# Redesigning an antibody against an Enterococcus N-acetyltransferase

Target, an N-acetyltransferase from Enterococcus: MIRTARVEDAETINKLNKEELGYEMPLSETTKQLKYILAQPEIYVIDVYEEEGTRKVLGYVHAQKYATLLSPTLFNILALAVSSKAQHQGIGRRLMESVEKQGKERGYFGVRLNSGEHRNEAHRFYERIGYHSTKWQKQFQKRFSK

Starting antibody Fv, with each chain numbered sequentially: VH: QVQLQESGPGLVKPSETLSLTCTVSGFSISDYSWHWVRQAPGKGLEWLGVIYTRGITIYNTPFTSRLTISVDTSKNQFSLKLSSVTAADTAVYYCARRYNGSFRHWGQGTLVTVSS VL: EIVLTQSPDFQSVTPKEKVTITCRASQSVFRFLHWYQQKPDQSPKLLIKHATKLESGIPSRFSGSGSGTDFTLTINSLEAEDAATYYCQQGFGELVTFGQGTKLEIK

A model of the two together, with the target as the first chain:
């Protein structure tokens, strides 16, 4: 079953980020960010897939309202993670479909995302569910630190 | 089979609050976004607002200060409250379900007259 | 606000003839434009979705065309039951608007 994430899902989301996406962050910081995201439902969608019976969260999707001067409003996918232990159940597709449904009800133009250059399994997944790759981009970053 | 039915008082006094309920049958109200549309006698359709599946509301600009749309999932209903009404608010009020951007399902409509 | 302007406001038409109704948007709505039929004392009925897609159960004499700002509803070989008011509706973005309506009468 797909539902909106709760603050109590922070630990599972943190583990999914580490195990499936390769990102580590302290649980306390993940929890803080999740609270911030949940407080802004007009901007963010954050949904989990909860297995019936066990109530285990097996995946999540995080999207943002992508309002820009360069295109009509879209949802931008910030993260999609599904437990590798729950493969072959269509969980990723269902999570993406939940964002797509909400974008349609809001009259958004579509859903867009970036996927890392070497994430070939993810690229095949997105193409299988109807997404089209359009261009490559370089990521630039400047951190403000001490 | 999806059915929508508007209910509420057909007569409301000026300056008071117009209150309508739409009862949904055939599936869960929590799975869709729900709209109110009105039509003054002899006039065109006017969109009032929506409540999304996750409870966020968007109101048409002229109504942002007067309109409230809410959902009661236990009764499978959603409602409209329009405050400070005048004769200009006399209309047939429709509830409608939007699917893939268009309004496929409509209620029968209910006439609300604003008169002393 | 996206304004939809329909033409004509009113048309008296003969059965079996072709009828064309236009809808112009004040800015591009891409293909997020839909058409409805409304008969007296009835709720609106969806005819065409996303500019060109015929709704299930609607007769094939109805068709839609256009994208961006200019859209057309066509009724090929009009039937007496098609006497009604027709509305376009845009669903681009979070706000929804309708055209002012086009009333068709049968001669």
């Amino acid at each position: 079953m797909i539902r909106t994430a709760r603050v109590e899902d922070a630990e599972t989301i943190n583990k999914l980020n580490k195990e499936e996406l390769g990102y580590e962050m302290p649980l306390s910081e993940t929890t803080k960010q999740l609270k911030y995201i949940l407080a802004q439902p007009e901007i963010y969608v954050i949904d989990v897939y909860e297995e019936e019976g066990t109530r285990k969260v097996l995946g999540y999707v995080h999207a943002q309202k992508y309002a820009t001067l360069l295109s009509p409003t879209l949802f931008n996918i910030l993260a999609l993670a599904v437990s590798s232990k729950a493969q072959h159940q269509g969980i990723g597709r269902r999570l993406m479909e939940s964002v797509e449904k909400q974008g349609k009800e809001r009259g958004y133009f579509g859903v867009r995302l970036n996927s890392g250059e070497h994430r070939n399994e993810a690229h095949r997944f997105y193409e299988r569910i109807g997404y089209h790759s359009t261009k490559w981009q370089k990521q630039f970053q400047k951190r403000f630190s001490k | 089979q999806v059915q929508l039915q508007e209910s509420g008082p057909g007569l409301v006094k000026p300056s008071e609050t117009l209150s309508l309920t739409c009862t949904v049958s055939g599936f869960s109200i929590s799975d869709y976004s729900w709209h109110w549309v009105r039509q003054a006698p002899g006039k065109g359709l006017e969109w009032l607002g929506v409540i999304y599946t996750r409870g966020i509301t968007i109101y048409n600009t002229p109504f942002t200060s007067r309109l409230t749309i809410s959902v009661d999932t236990s009764k499978n209903q959603f409602s409209l409250k329009l405050s400070s009404v005048t004769a200009a608010d006399t209309a047939v009020y429709y509830c409608a379900r939007r699917y893939n951007g268009s309004f496929r399902h409509w209620g029968q409509g209910t006439l609300v007259t604003v008169s002393s | 606000e996206i304004v939809l302007t329909q033409s004509p406001d009113f048309q008296s038409v003969t059965p079996k003839e072709k009828v064309t109704i236009t809808c112009r948007a004040s800015q591009s709505v891409f293909r997020f434009l839909h058409w409805y039929q409304q008969k007296p004392d009835q709720s609106p009925k969806l005819l065409i979705k996303h500019a060109t897609k015929l709704e299930s159960g609607i007769p094939s004499r109805f068709s839609g065309s256009g994208s961006g700002t200019d859209f057309t509803l066509t009724i090929n070989s009009l039937e007496a039951e098609d006497a009604a008011t027709y509305y376009c509706q845009q669903g681009f973005g979070e706000l929804v608007t309708f055209g002012q309506g086009t009333k068709l009468e049968i001669k």

None of these antibodies was made or assayed; all structures and binding effects are predictions.

## Design 1

Our model estimated that changing heavy asparagine 100 to aspartate and light glycine 93 to aspartate greatly diminished binding. Heavy Asn100 had only grazed target Lys104, while light Gly93 had formed a backbone-to-backbone hydrogen bond with target Gly107. The variant could not be placed reliably, perhaps because such closely paired backbones leave little room for a side chain. The starting antibody remained the reference, the best design so far.

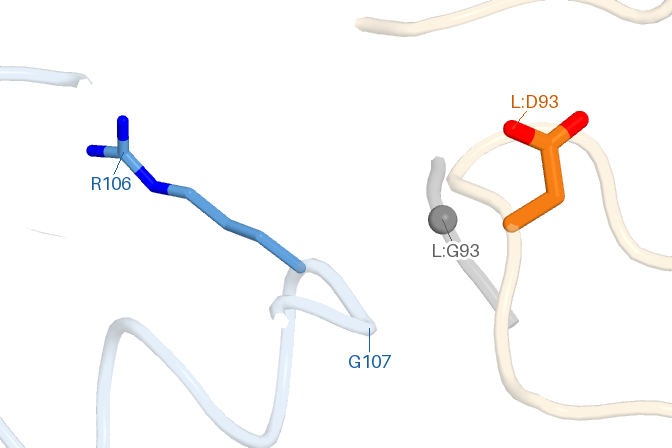
Light glycine 93 to aspartate, overlaid on the earlier pose near target Arg106 and Gly107, with the old residue gray, the new one orange and the target blue. The close-ups each come from a single predicted structure, whose polar contacts are dashed; the text follows the consensus of the predictions, so the two can differ.

## Design 2

Changing heavy aspartate 31 to tyrosine, threonine 53 to serine and asparagine 100 to glycine, plus light arginine 31 to lysine, sharply weakened predicted binding. Heavy Asp31 had made a backbone hydrogen bond to target Lys101, and heavy Thr53 had hydrogen-bonded to target Glu105; the other two positions had little or no contact. With no dependable structure, the loss could not be traced to one replacement. The reference stood.

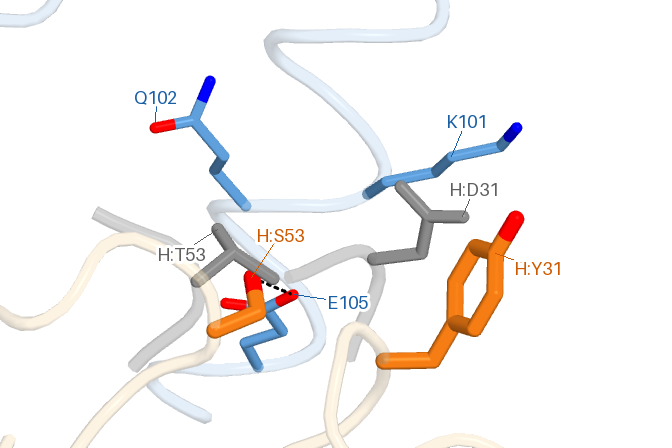
Heavy threonine 53 to serine and aspartate 31 to tyrosine, with target Lys101, Gln102 and Glu105.

## Design 3

After changing heavy tyrosine 52 to phenylalanine, threonine 53 to serine and tyrosine 99 to tryptophan, plus light phenylalanine 32 to tryptophan, the antibody was predicted to bind tighter. It became the reference.

Heavy Tyr99 had lacked a steady contact, whereas Trp99 lay against Lys101, Lys104 and Glu105 on a target helix. Light Trp32 kept its predecessor's contact with target Phe109 and added Gly107 and Tyr108. Heavy Phe52 still met target Glu105 and Arg106, and heavy Ser53 retained the hydrogen bonds to Glu105, though not the packing. Nearby, heavy Asn100 gained a backbone bond with target Lys104, light Glu94 settled against target Arg106, and light Phe30 left target Phe109. The broader tryptophan rings plausibly helped by burying more surface, but neither was tried alone.

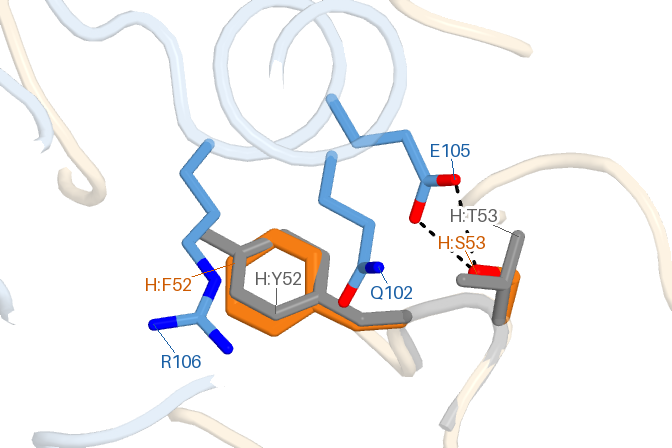
Heavy threonine 53 to serine and tyrosine 52 to phenylalanine, with target Gln102, Glu105 and Arg106.

## Design 4

With heavy aspartate 31 to serine, tyrosine 32 to phenylalanine and glycine 101 to aspartate in place, alongside light glutamate 94 to aspartate, predicted binding fell far below the reference. Light Glu94 had formed a salt bridge with target Lys65 and hydrogen bonds with Arg106 and Tyr108, while heavy Asp31 had paired with target Lys101. The other two positions were peripheral. No reliable complex emerged, possibly because the shorter light Asp94 could not reach its partners. Nothing was kept.

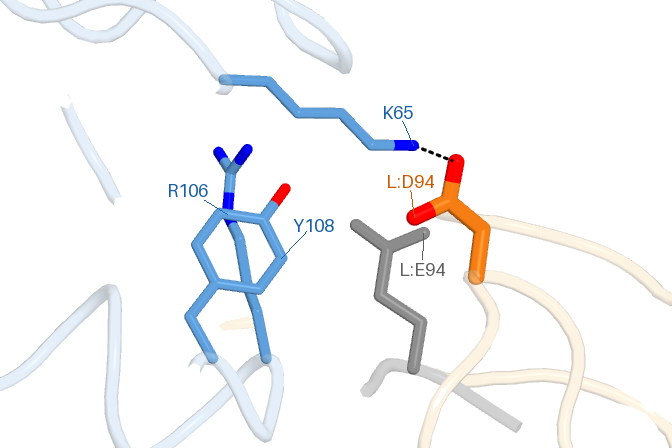
Light glutamate 94 to aspartate, with target Lys65, Arg106 and Tyr108.

## Design 5

Once heavy phenylalanine 52 to tyrosine, arginine 98 to histidine and tryptophan 99 to glutamine were combined with light glutamate 94 to phenylalanine, the modelled interaction was severely undermined. The placement was uncertain, but the design had given up the heavy Trp99 ring, the arginine that bonded to the backbone of target Glu105, and the charge facing target Lys65. Any of these could have mattered, and the reference stayed.

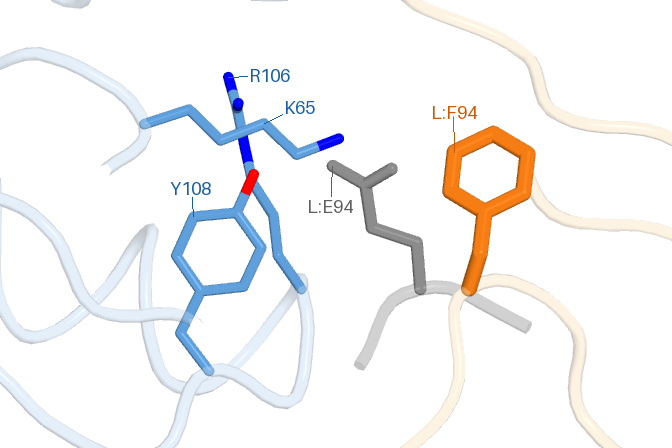
Light glutamate 94 to phenylalanine, overlaid on the earlier pose near target Lys65, Arg106 and Tyr108.

## Design 6

Changing heavy tyrosine 32 to leucine, serine 53 to glutamate and isoleucine 56 to threonine, plus light glycine 91 to histidine, greatly weakened computed binding. Heavy Ser53 had bonded to target Glu105, which another glutamate would probably repel. Heavy Ile56 had rested on target Pro41 and Glu42, while the other two sites only skimmed the surface. The design yielded no trustworthy structure and was dropped.

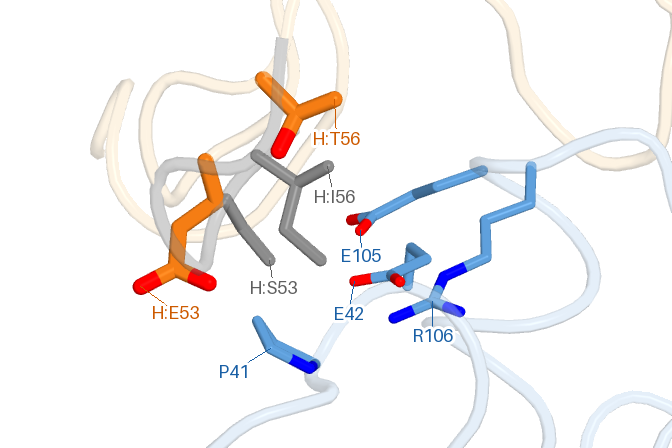
Heavy serine 53 to glutamate and isoleucine 56 to threonine, with target Pro41, Glu42, Glu105 and Arg106.

## Design 7

Our model estimated that changing heavy isoleucine 58 to valine and light phenylalanine 92 to glutamine boosted binding. Heavy position 58 had no lasting target contact in either form. Light Gln92 lay against target Pro72 as phenylalanine had, suggesting that this contact did not require a ring, and light Phe30 gained a contact with target Ser71. These small shifts did not clearly explain the gain. This design became the reference.

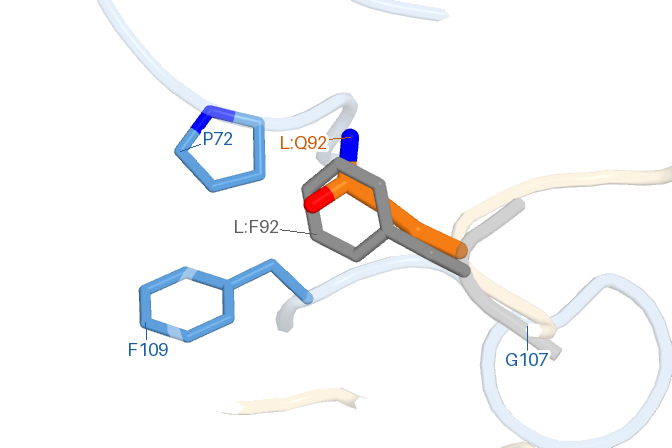
Light phenylalanine 92 to glutamine, with target Pro72, Gly107 and Phe109.

## Design 8

Two heavy-chain loop replacements, isoleucine 29 to valine and arginine 104 to aspartate, strengthened predicted binding. Neither position touched the target consistently before or after, so the contacts offered no explanation. An indirect effect on loop shape or overall charge was possible. Both replacements were carried into the new reference.

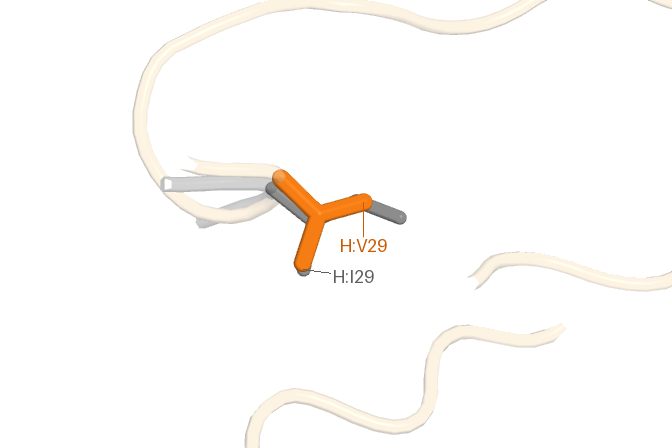
Heavy isoleucine 29 to valine, with no target residue near enough to draw.

## Design 9

After changing heavy phenylalanine 52 to histidine, arginine 54 to histidine and asparagine 100 to glutamine, plus light glycine 93 to asparagine, the antibody was expected to bind far more loosely. Heavy Arg54 had formed a salt bridge with target Asp47, hydrogen-bonded to Thr4 and Ser98, and leaned on Gln102. Histidine, shorter and mostly neutral, probably could not sustain that network. The other replaced residues had also contacted the target, and no clear binding mode separated their effects. The reference was retained.

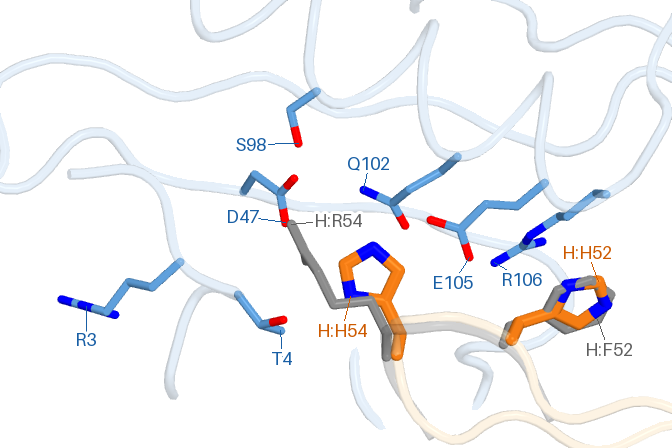
Heavy arginine 54 to histidine and phenylalanine 52 to histidine, overlaid on the earlier pose near target Thr4, Asp47, Ser98, Gln102, Glu105 and Arg106.

## Design 10

With heavy serine 53 to lysine and tryptophan 99 to aspartate in place, the antibody was predicted to fall far short of the reference. Both charges might look complementary, since Ser53 had faced target Glu105 and Trp99 had covered target Lys101 and Lys104. Yet no convincing complex formed, suggesting that compact hydrogen bonding, broad packing or both counted for more than charge matching. Neither replacement was kept.

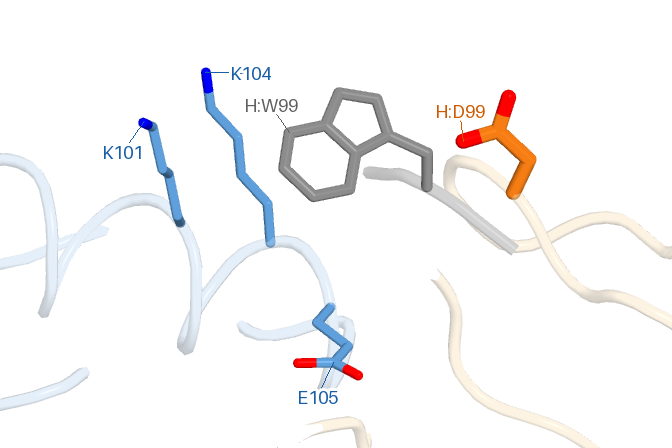
Heavy tryptophan 99 to aspartate, with target Lys101, Lys104 and Glu105.

## Design 11

Once heavy serine 53 to arginine and arginine 54 to serine joined light phenylalanine 30 to valine and glutamine 92 to glycine, the predicted interaction was badly undermined. The heavy-chain exchange probably disrupted the bonds to target Glu105 and Asp47, while the light replacements shrank both residues that had touched target Pro72. No reliable structure was available to confirm this, and the reference held.

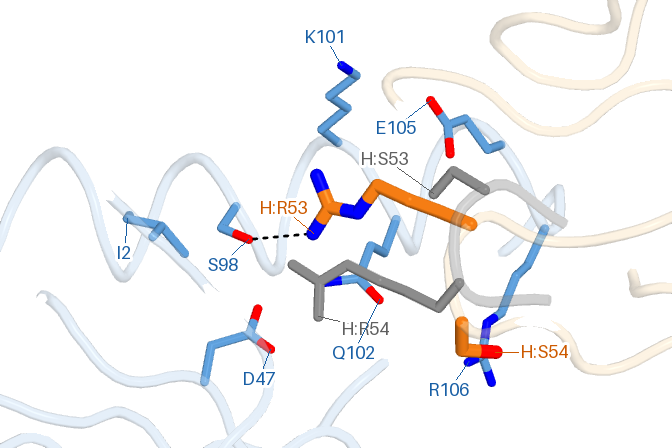
Heavy serine 53 to arginine and arginine 54 to serine, with target residues including Asp47, Ser98, Gln102 and Glu105.

## Design 12

Returning heavy tryptophan 99 to tyrosine and light glutamine 92 to phenylalanine weakened predicted binding. Heavy Tyr99 now touched the same target residues as tryptophan, light Phe92 reached target Phe109 as well as Pro72, and light Glu94 gained packing against target Arg106. The contacts therefore did not explain the decline: more partners need not mean a better fit. The reference kept heavy Trp99 and light Gln92.

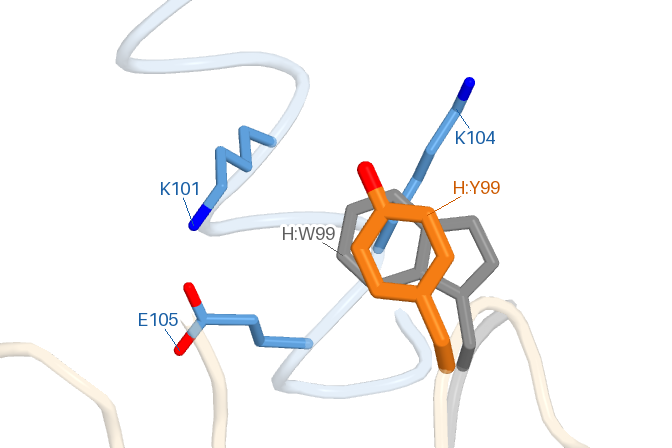
Heavy tryptophan 99 to tyrosine, with target Lys101, Lys104 and Glu105.

## Design 13

Our model estimated that changing heavy arginine 54 to threonine and isoleucine 56 to tryptophan, plus light tryptophan 32 to aspartate and glutamate 94 to isoleucine, greatly diminished binding. These replacements removed the charged partners of target Asp47 and Lys65, took away the ring covering target Gly107 to Phe109, and added bulk beside target Pro41. That combined disruption may be why no dependable placement was found. The design was discarded.

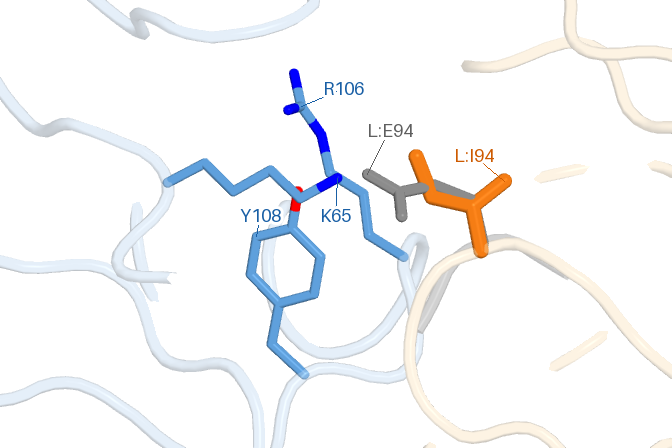
Light glutamate 94 to isoleucine, overlaid on the earlier pose near target Lys65, Arg106 and Tyr108.

## Design 14

Changing heavy aspartate 31 to serine, isoleucine 56 to leucine and glycine 101 to arginine, plus light phenylalanine 30 to isoleucine, sharply weakened modelled binding. Heavy Ser31 kept the backbone bond to target Lys101, heavy Leu56 added target Glu42 to its Pro41 contact, and light Ile30 added target Phe109 to Pro72. Heavy Arg101 bonded to the backbone of target Tyr108, whereas glycine had only brushed Lys104 and Gly107. However, heavy Trp99 lost all its packing on the target helix, possibly displaced by the nearby arginine. The reference was unchanged.

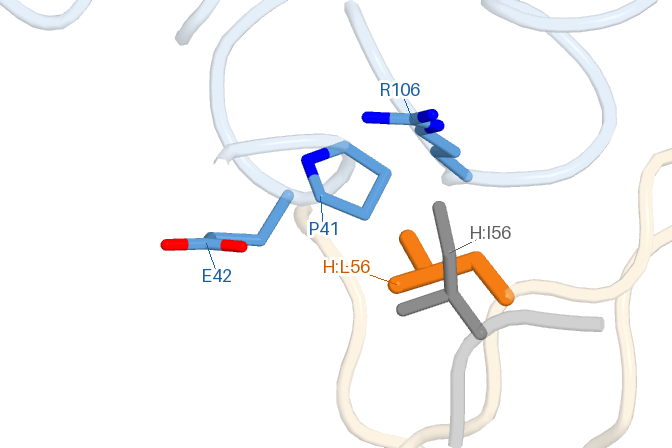
Heavy isoleucine 56 to leucine, with target Pro41, Glu42 and Arg106.

## Design 15

After changing light glycine 91 to glutamine and glycine 93 to methionine, the antibody was predicted to bind much more loosely. Light Gln91 made fuller contact with target Gly107, but light Met93 lost the backbone bond to that residue and only grazed its surroundings. Light Trp32, heavy Trp99 and heavy Asn100 lost packing against target Gly107, Glu105 and Lys104, respectively, although heavy Arg98 gained a bond to the Glu105 backbone. The added bulk may have wedged the surfaces apart. Neither replacement was kept.

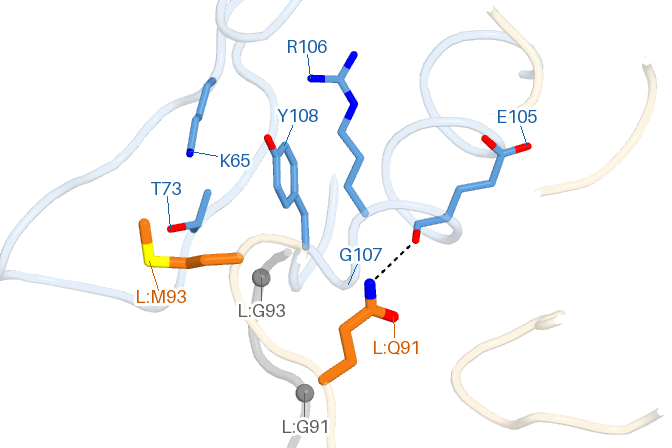
Light glycine 93 to methionine and glycine 91 to glutamine, with target Lys65, Thr73 and Glu105 to Tyr108.

## The final design

Design 8 was the best overall, combining the replacements from designs 3, 7 and 8, with far better predicted binding than the starting antibody.

Final sequence: VH: QVQLQESGPGLVKPSETLSLTCTVSGFSVSDYSWHWVRQAPGKGLEWLGVIFSRGITVYNTPFTSRLTISVDTSKNQFSLKLSSVTAADTAVYYCARRWNGSFDHWGQGTLVTVSS VL: EIVLTQSPDFQSVTPKEKVTITCRASQSVFRWLHWYQQKPDQSPKLLIKHATKLESGIPSRFSGSGSGTDFTLTINSLEAEDAATYYCQQGQGELVTFGQGTKLEIK

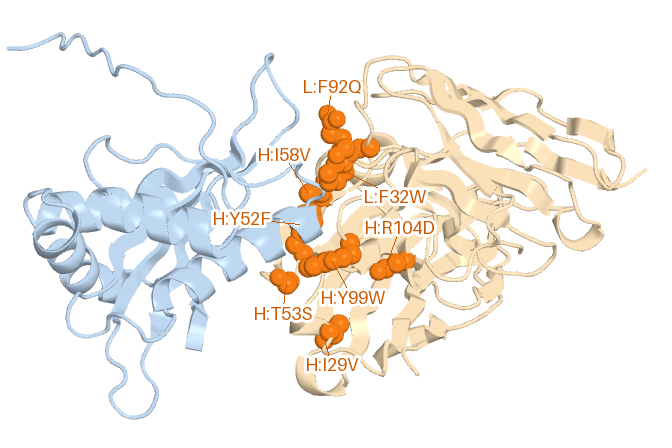
The final complex, with the target pale blue, the antibody pale orange and side chains that differ from the start as orange spheres.

## What the predictions favored

The predictions favored an antibody that covered the target from Lys101 to Phe109 with aromatic rings and backbone hydrogen bonds. The best design used tryptophans at heavy 99 and light 32, phenylalanine at heavy 52, asparagine at heavy 100, and a small hydroxyl side chain at heavy 53 for target Glu105. Two long charged residues appeared to anchor this patch: heavy Arg54 at target Asp47, and light Glu94 at target Lys65.

Replacements always came in groups, so these preferences remain inferences. The predictions argued against altering either anchor, putting a long charged residue at heavy 53, removing the ring at heavy 99, or enlarging the glycines at light 91, light 93 and heavy 101, where the lack of a side chain seemed to let the surfaces meet.